Biochemist: A proline in one of the target's loops meets a phenylalanine of the starting binder. The target is the transcription elongation factor 1 homolog from Arachis: MGKRKSRKKTAAPKKKREKLETVFSCPFCNHENSVECHICDGFSDMKNMIGELACRICQESFSTAITALSEPIDIYSEWIDECERVNKLEEEGEEA

The minibinder starts as: PEEALEELQEEMQEIVEEFQEILEANPGLSMKEIRRLFFRYFRRIKRAYMEAIENGLDVPKKIWYRYVKKLERVQMIAMRRAQ

In silico complex, binder last:
Amino acid sequence: MGKRKSRKKTAAPKKKREKLETVFSCPFCNHENSVECHICDGFSDMKNMIGELACRICQESFSTAITALSEPIDIYSEWIDECERVNKLEEEGEEA
Amino acid sequence: PEEALEELQEEMQEIVEEFQEILEANPGLSMKEIRRLFFRYFRRIKRAYMEAIENGLDVPKKIWYRYVKKLERVQMIAMRRAQ
């Protein structure tokens, strides 16, 4: 039985490795490698897993329900789809 | 299956190149307009990927990741120019 502190780990600094990256460009501020994925499984069963993306620069974020098979890029894909949908509505309103 | 994977990659590469070409043809686009185009081309490349998965093609996630990053790189270059 190990004692494990549940904590917000936001101090993990650099990703300098050349493996698959879990960071992406922010669709709002366009900074490279500014969006990090955090998986919140505080509900302790697989039915209520939440994936969260957040930009460390502009603080924009996105959350969605995920499964154990979901990867950060899948969550990012859903965020971009949402951004497109919102932008399409905005584009129709400001056709100039 | 090996041919189908190659065709998917060619399709995704064509989408990336098309995005790059439209940005090069329109150097006066604002950052907002470049972002709009990025979302449109991302949707197209995602559709190609998802369609392949639905047809039962075994597509490694690293390939999907690779083409997403290619699209991001094209956008980044255009954003620097529009800055």

What kind of evidence do we have?

Structural biologist: Every structure and outcome here is computed, and none comes from an assay. Mutations are always in the binder, and the residues they touch are the target's. Each mutant builds on the best design so far, the template.

Biochemist: Take K62I/W64Y/Y65H/M79I, in helix 3. K62 has no stable partner, W64 touches I73, Y65 touches F24 and I73, and M79 meets N30.

Structural biologist: It ranks higher and becomes the template. I62 lies against E18, K19 and L20, Y64 adds a hydrogen bond to S77, H65 bonds to the E21 backbone, and I79 keeps N30. A broader hold on the loop may help, though no mutation is isolated.

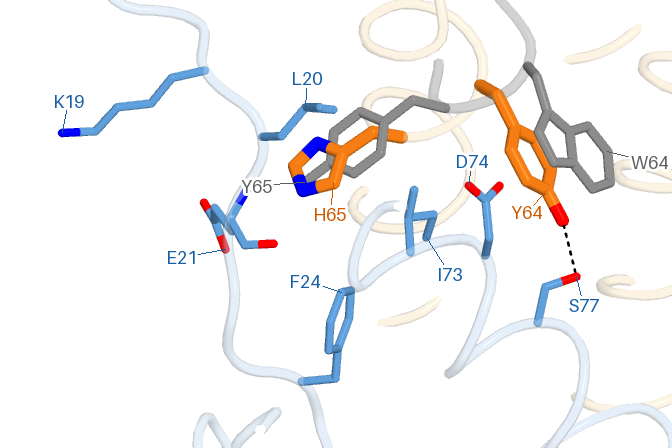
Y65H and W64Y near target E21, I73 and S77, with old side chains gray, new ones orange and target residues blue. The close-ups each come from a single predicted structure, whose polar contacts are dashed; the discussion ignores those that don't recur across predictions.

Biochemist: And R40A/R43N/E72K/I79L? R40 grazes E84, R43 pairs with its charge, E72 hydrogen-bonds to Y76 and the S25 backbone, and I79 touches N30.

Structural biologist: A large predicted loss, with no reliable pose. Removing the salt bridge and reversing the charge at binder position 72 are both plausible causes.

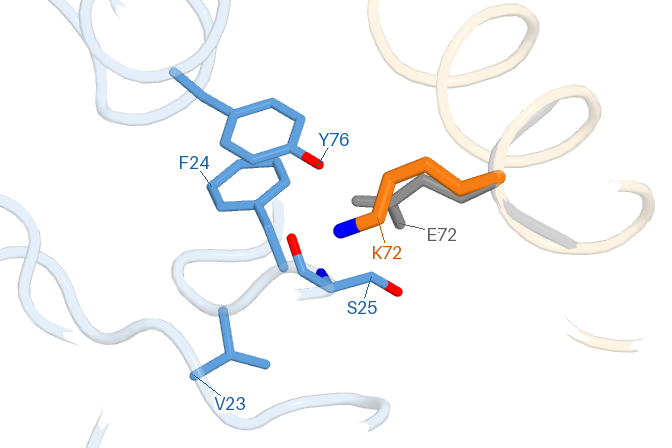
E72K overlaid on the template's pose, near target F24, S25 and Y76.

Biochemist: What about F38V/H65R/E72H/M76Y? F38 brushes Y76 and I80, H65 and E72 bond to the loop's backbone, and M76 contacts S25, N30 and E32.

Structural biologist: It ranks far lower and cannot be placed confidently. Those backbone bonds may depend on side-chain length and shape.

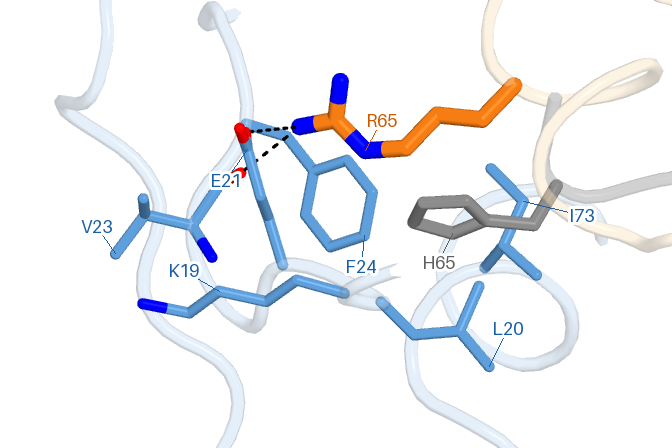
H65R near target L20, E21 and I73.

Biochemist: In R36K/M76L, R36 of helix 2 starts with salt bridges to E90 and E91, and M76 sits as before.

Structural biologist: This is predicted to be advantageous and is carried forward. K36 rests against E91 and keeps that bridge, while L76 retains only E32. The contacts don't explain the gain.

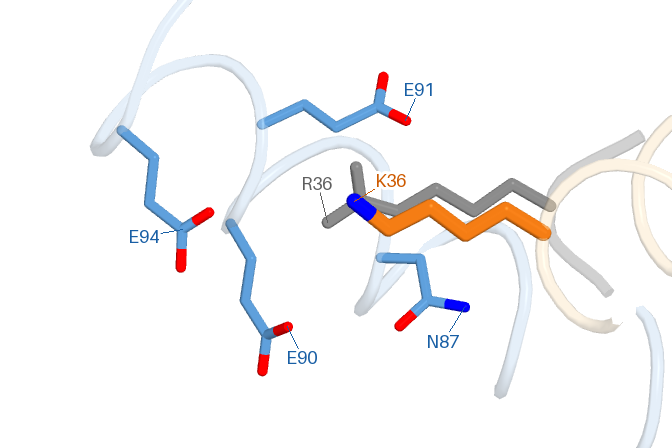
R36K near target E90 and E91.

Biochemist: How does R35F/F39Y/Y64E/Q75N fare? R35 touches P27, F39 spans P27 and the target helix from I80 to N87, Y64 bonds to S77, and Q75 skims N30.

Structural biologist: Far worse in the ranking. F35 and N75 reach N30, but Y39 loses P27 and N87, and E64 gives up its hydrogen bond and sits near D74. Repulsion between those acids probably contributes.

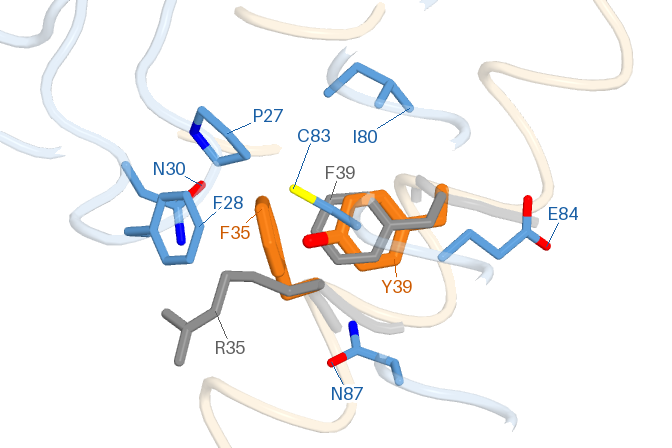
F39Y and R35F near target P27, N30 and I80.

Biochemist: Consider R35L/L76F, where R35 leans on P27 and L76 on E32.

Structural biologist: It is less likely to bind, by the model. F76 keeps E32, but L35 hardly reaches P27, and binder F39 loses it. Looser cover of the proline may be responsible.

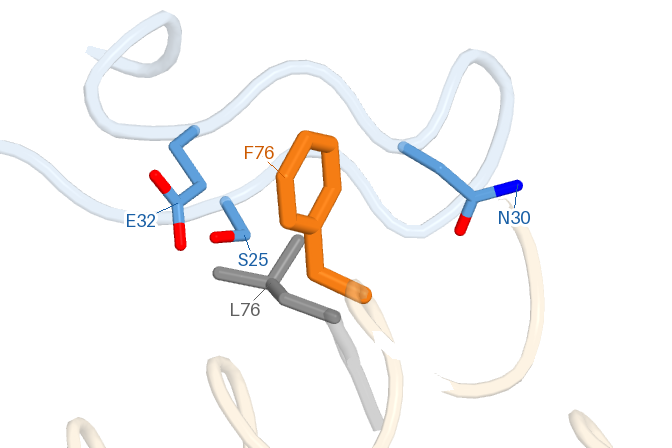
L76F near target S25, N30 and E32.

Biochemist: What of E33K/Q75H? Binder E33 has no lasting contact, and Q75 only skims N30.

Structural biologist: A large predicted gain, making this the template. H75 settles against P27, as does binder F38, and H65 picks up F24. Rings pack well on proline. K33 has no steady partner, but its charge could suit this acidic surface, so either mutation may matter.

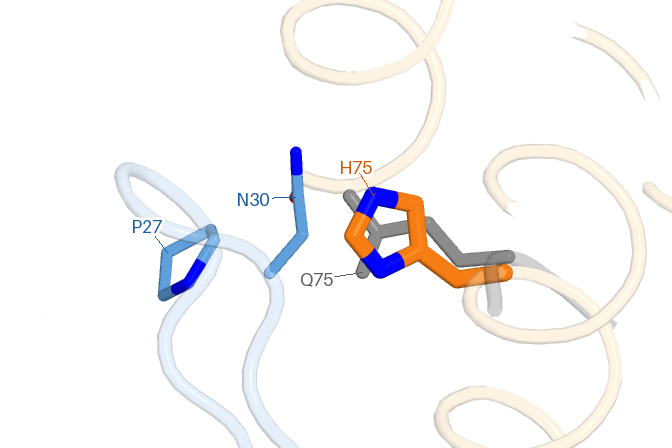
Q75H near target P27 and N30.

Biochemist: Then R35Q/E72F. R35 now covers P27 and F28, while E72 touches F24 and hydrogen-bonds to the side chain and backbone of S25.

Structural biologist: The model finds it much less likely to bind. Q35 bonds to the P27 backbone and keeps F28. F72 lies along S25, C26 and P27 but cannot replace the glutamate's hydrogen bonds, a likely cost.

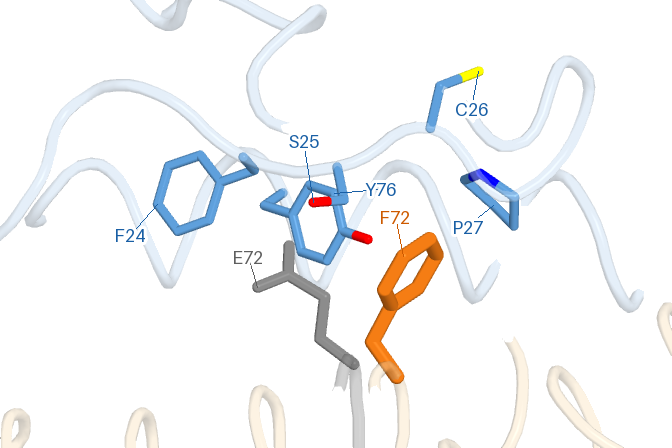
E72F near target S25, C26 and P27.

Biochemist: And F42Y/H65F/I79T/R80I? F42 rests on Y76, S77 and I80, H65 bonds to E21, I79 meets N30, and binder R80 pairs with E32.

Structural biologist: It is predicted to be very damaging, and no dependable pose emerges. Phenylalanine cannot make the histidine's bond, nor isoleucine the salt bridge, but the blame cannot be assigned.

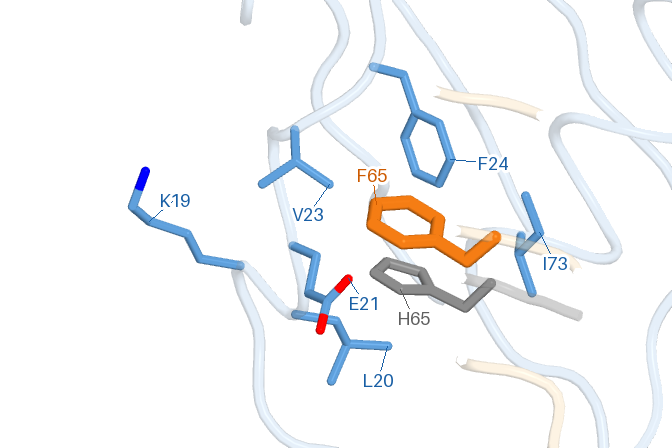
H65F near target L20, E21 and F24.

Biochemist: With R40F/R44M, R40 starts at the fringe of E84, and R44 has no regular partner.

Structural biologist: It ranks better and takes over as template. F40 still only grazes E84 and M44 makes no stable contact, so the interface offers no explanation.

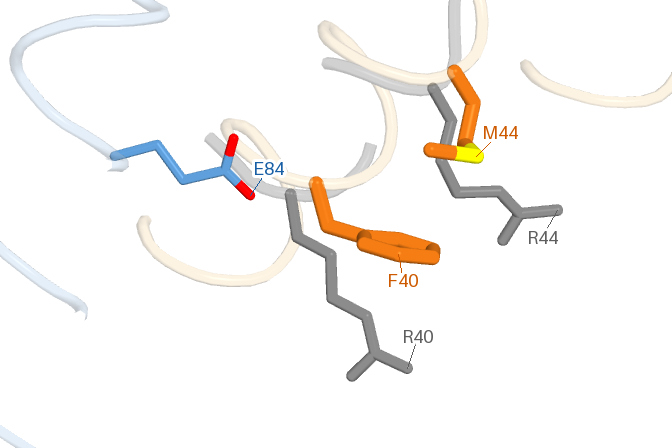
R40F and R44M, with target E84.

Biochemist: R35Y/F38Y changes two residues lying on P27, with R35 also touching F28.

Structural biologist: The predicted loss is large. Y35 stays on P27 and bonds to its backbone but leaves F28, while Y38 leaves the proline and just brushes Y76 and I80. The added hydroxyl may fit poorly among these largely nonpolar groups.

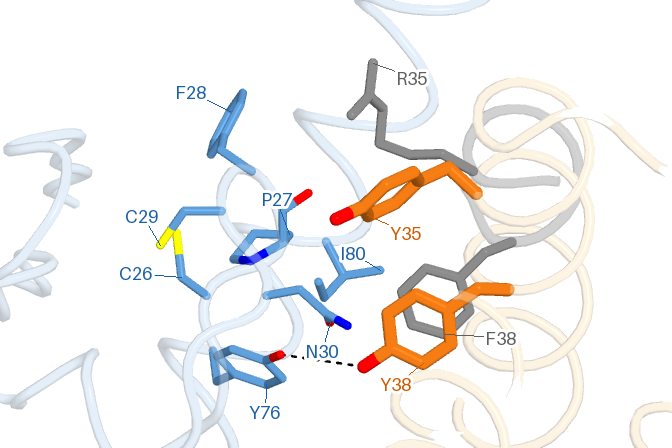
R35Y and F38Y near target P27, F28 and I80.

Biochemist: What happens with F39W/L76F? F39 links P27 to I80, C83, E84 and N87, and L76 touches S25 and E32.

Structural biologist: It ranks much lower. W39 keeps those partners, adds F28 and bonds to the P27 backbone, yet binder F38 loses P27, H65 loses F24 and F76 loses S25. The extra bulk may displace neighbours.

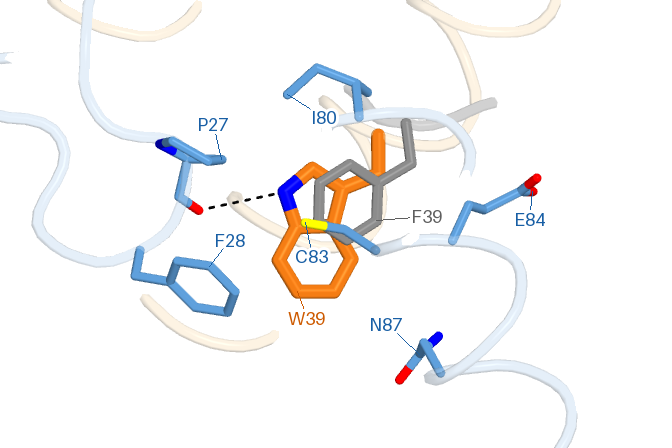
F39W near target P27, F28 and I80.

Biochemist: Take F42D/H65Y, with F42 against Y76, S77 and I80, and H65 among L20, E21, F24 and I73.

Structural biologist: A heavy predicted loss, without a trustworthy pose. The starting design has Y65 and still forms an interface, so I suspect the aspartate, which brings charge to a largely nonpolar patch.

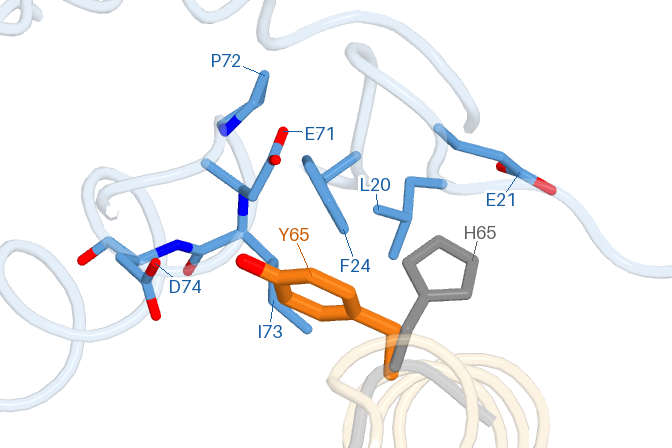
H65Y overlaid on the template's pose, near target L20, E21 and I73.

Biochemist: And F42S/Y64W? F42 covers that same patch, and Y64 touches I73 and bonds to S77.

Structural biologist: It ranks worse. S42 scarcely reaches I80, and W64 contacts I73, D74 and S77 without the hydrogen bond. Serine is probably too small to cover the patch.

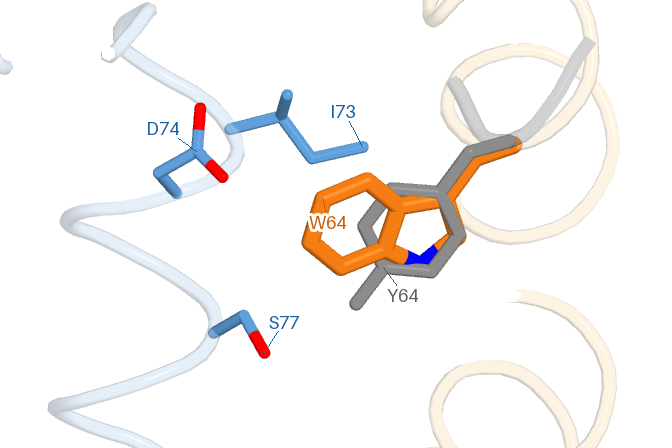
Y64W near target I73, D74 and S77.

Biochemist: In K36E/K46A/I62V/R66P, K36 starts paired with E91, K46 with E78 and D81, and R66 with E18, while I62 lines E18 to L20.

Structural biologist: That is predicted to be severely damaging. E36 faces the like charge of E91, A46 and P66 have no stable contacts, and V62 keeps only L20. Lost salt bridges probably hurt, and proline may disrupt helix 3.

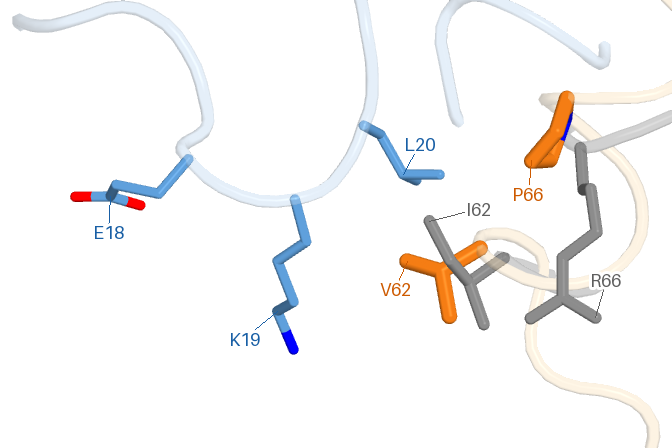
I62V and R66P near target E18, K19 and L20.

Biochemist: What about K61G/I62E/H65M/R66Y? K61 pairs with D74, and the others hold the loop around E18 to E21.

Structural biologist: It ranks far worse, with no credible placement. Removing positive charges and adding an acid near acidic partners is a likely reason.

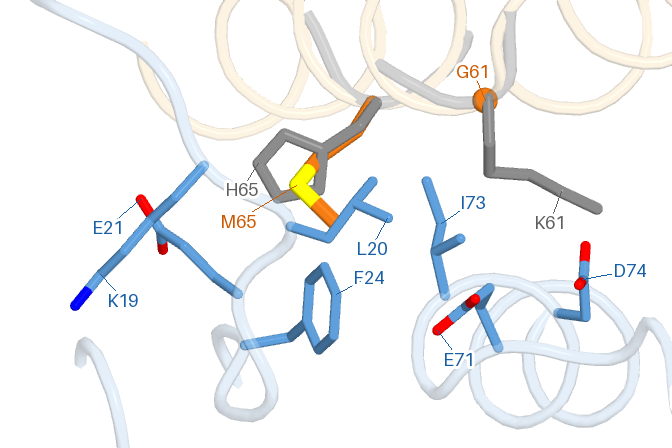
H65M and K61G overlaid on the template's pose, near target E21, I73 and D74.

Biochemist: Which design is best overall?

Structural biologist: The one combining K62I/W64Y/Y65H/M79I, R36K/M76L, E33K/Q75H and R40F/R44M. It ranks far above the start, with a confidently predicted interface: PEEALEELQEEMQEIVEEFQEILEANPGLSMKKIRKLFFFYFRMIKRAYMEAIENGLDVPKIIYHRYVKKLERVHLIAIRRAQ

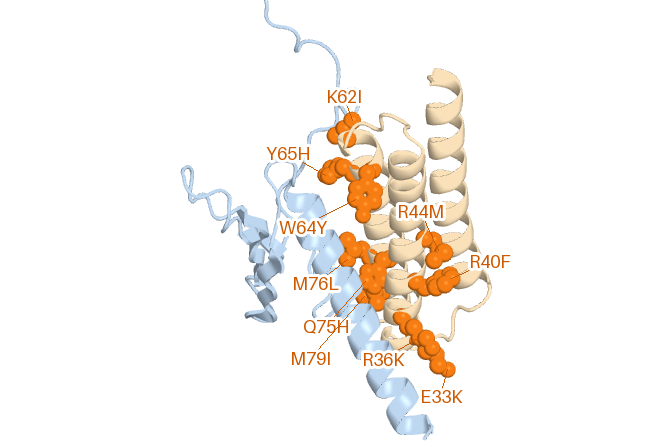
The final complex, target pale blue and binder pale orange, with changed side chains as orange spheres.

Biochemist: So what does this target want?

Structural biologist: The predictions favor binder phenylalanines at 38, 39 and 42, covering target P27 and the helix face around I80, with R35 alongside. They favor positive binder residues at 36, 43, 46, 61, 66 and 69, facing target acids. Along the loop, binder I62 supplies packing while H65 and E72 supply hydrogen bonds, and Y64 bonds to S77 on the target helix. Binder H75 with K33 is also favored, though H75's proline contact is not evident in the final model.

Since mutations always come in groups, the warnings are inferences: avoid acids facing target acids, small or charged residues at binder 42, larger rings at 38 and 39, and replacements that give up the hydrogen bonds of 64, 65 and 72.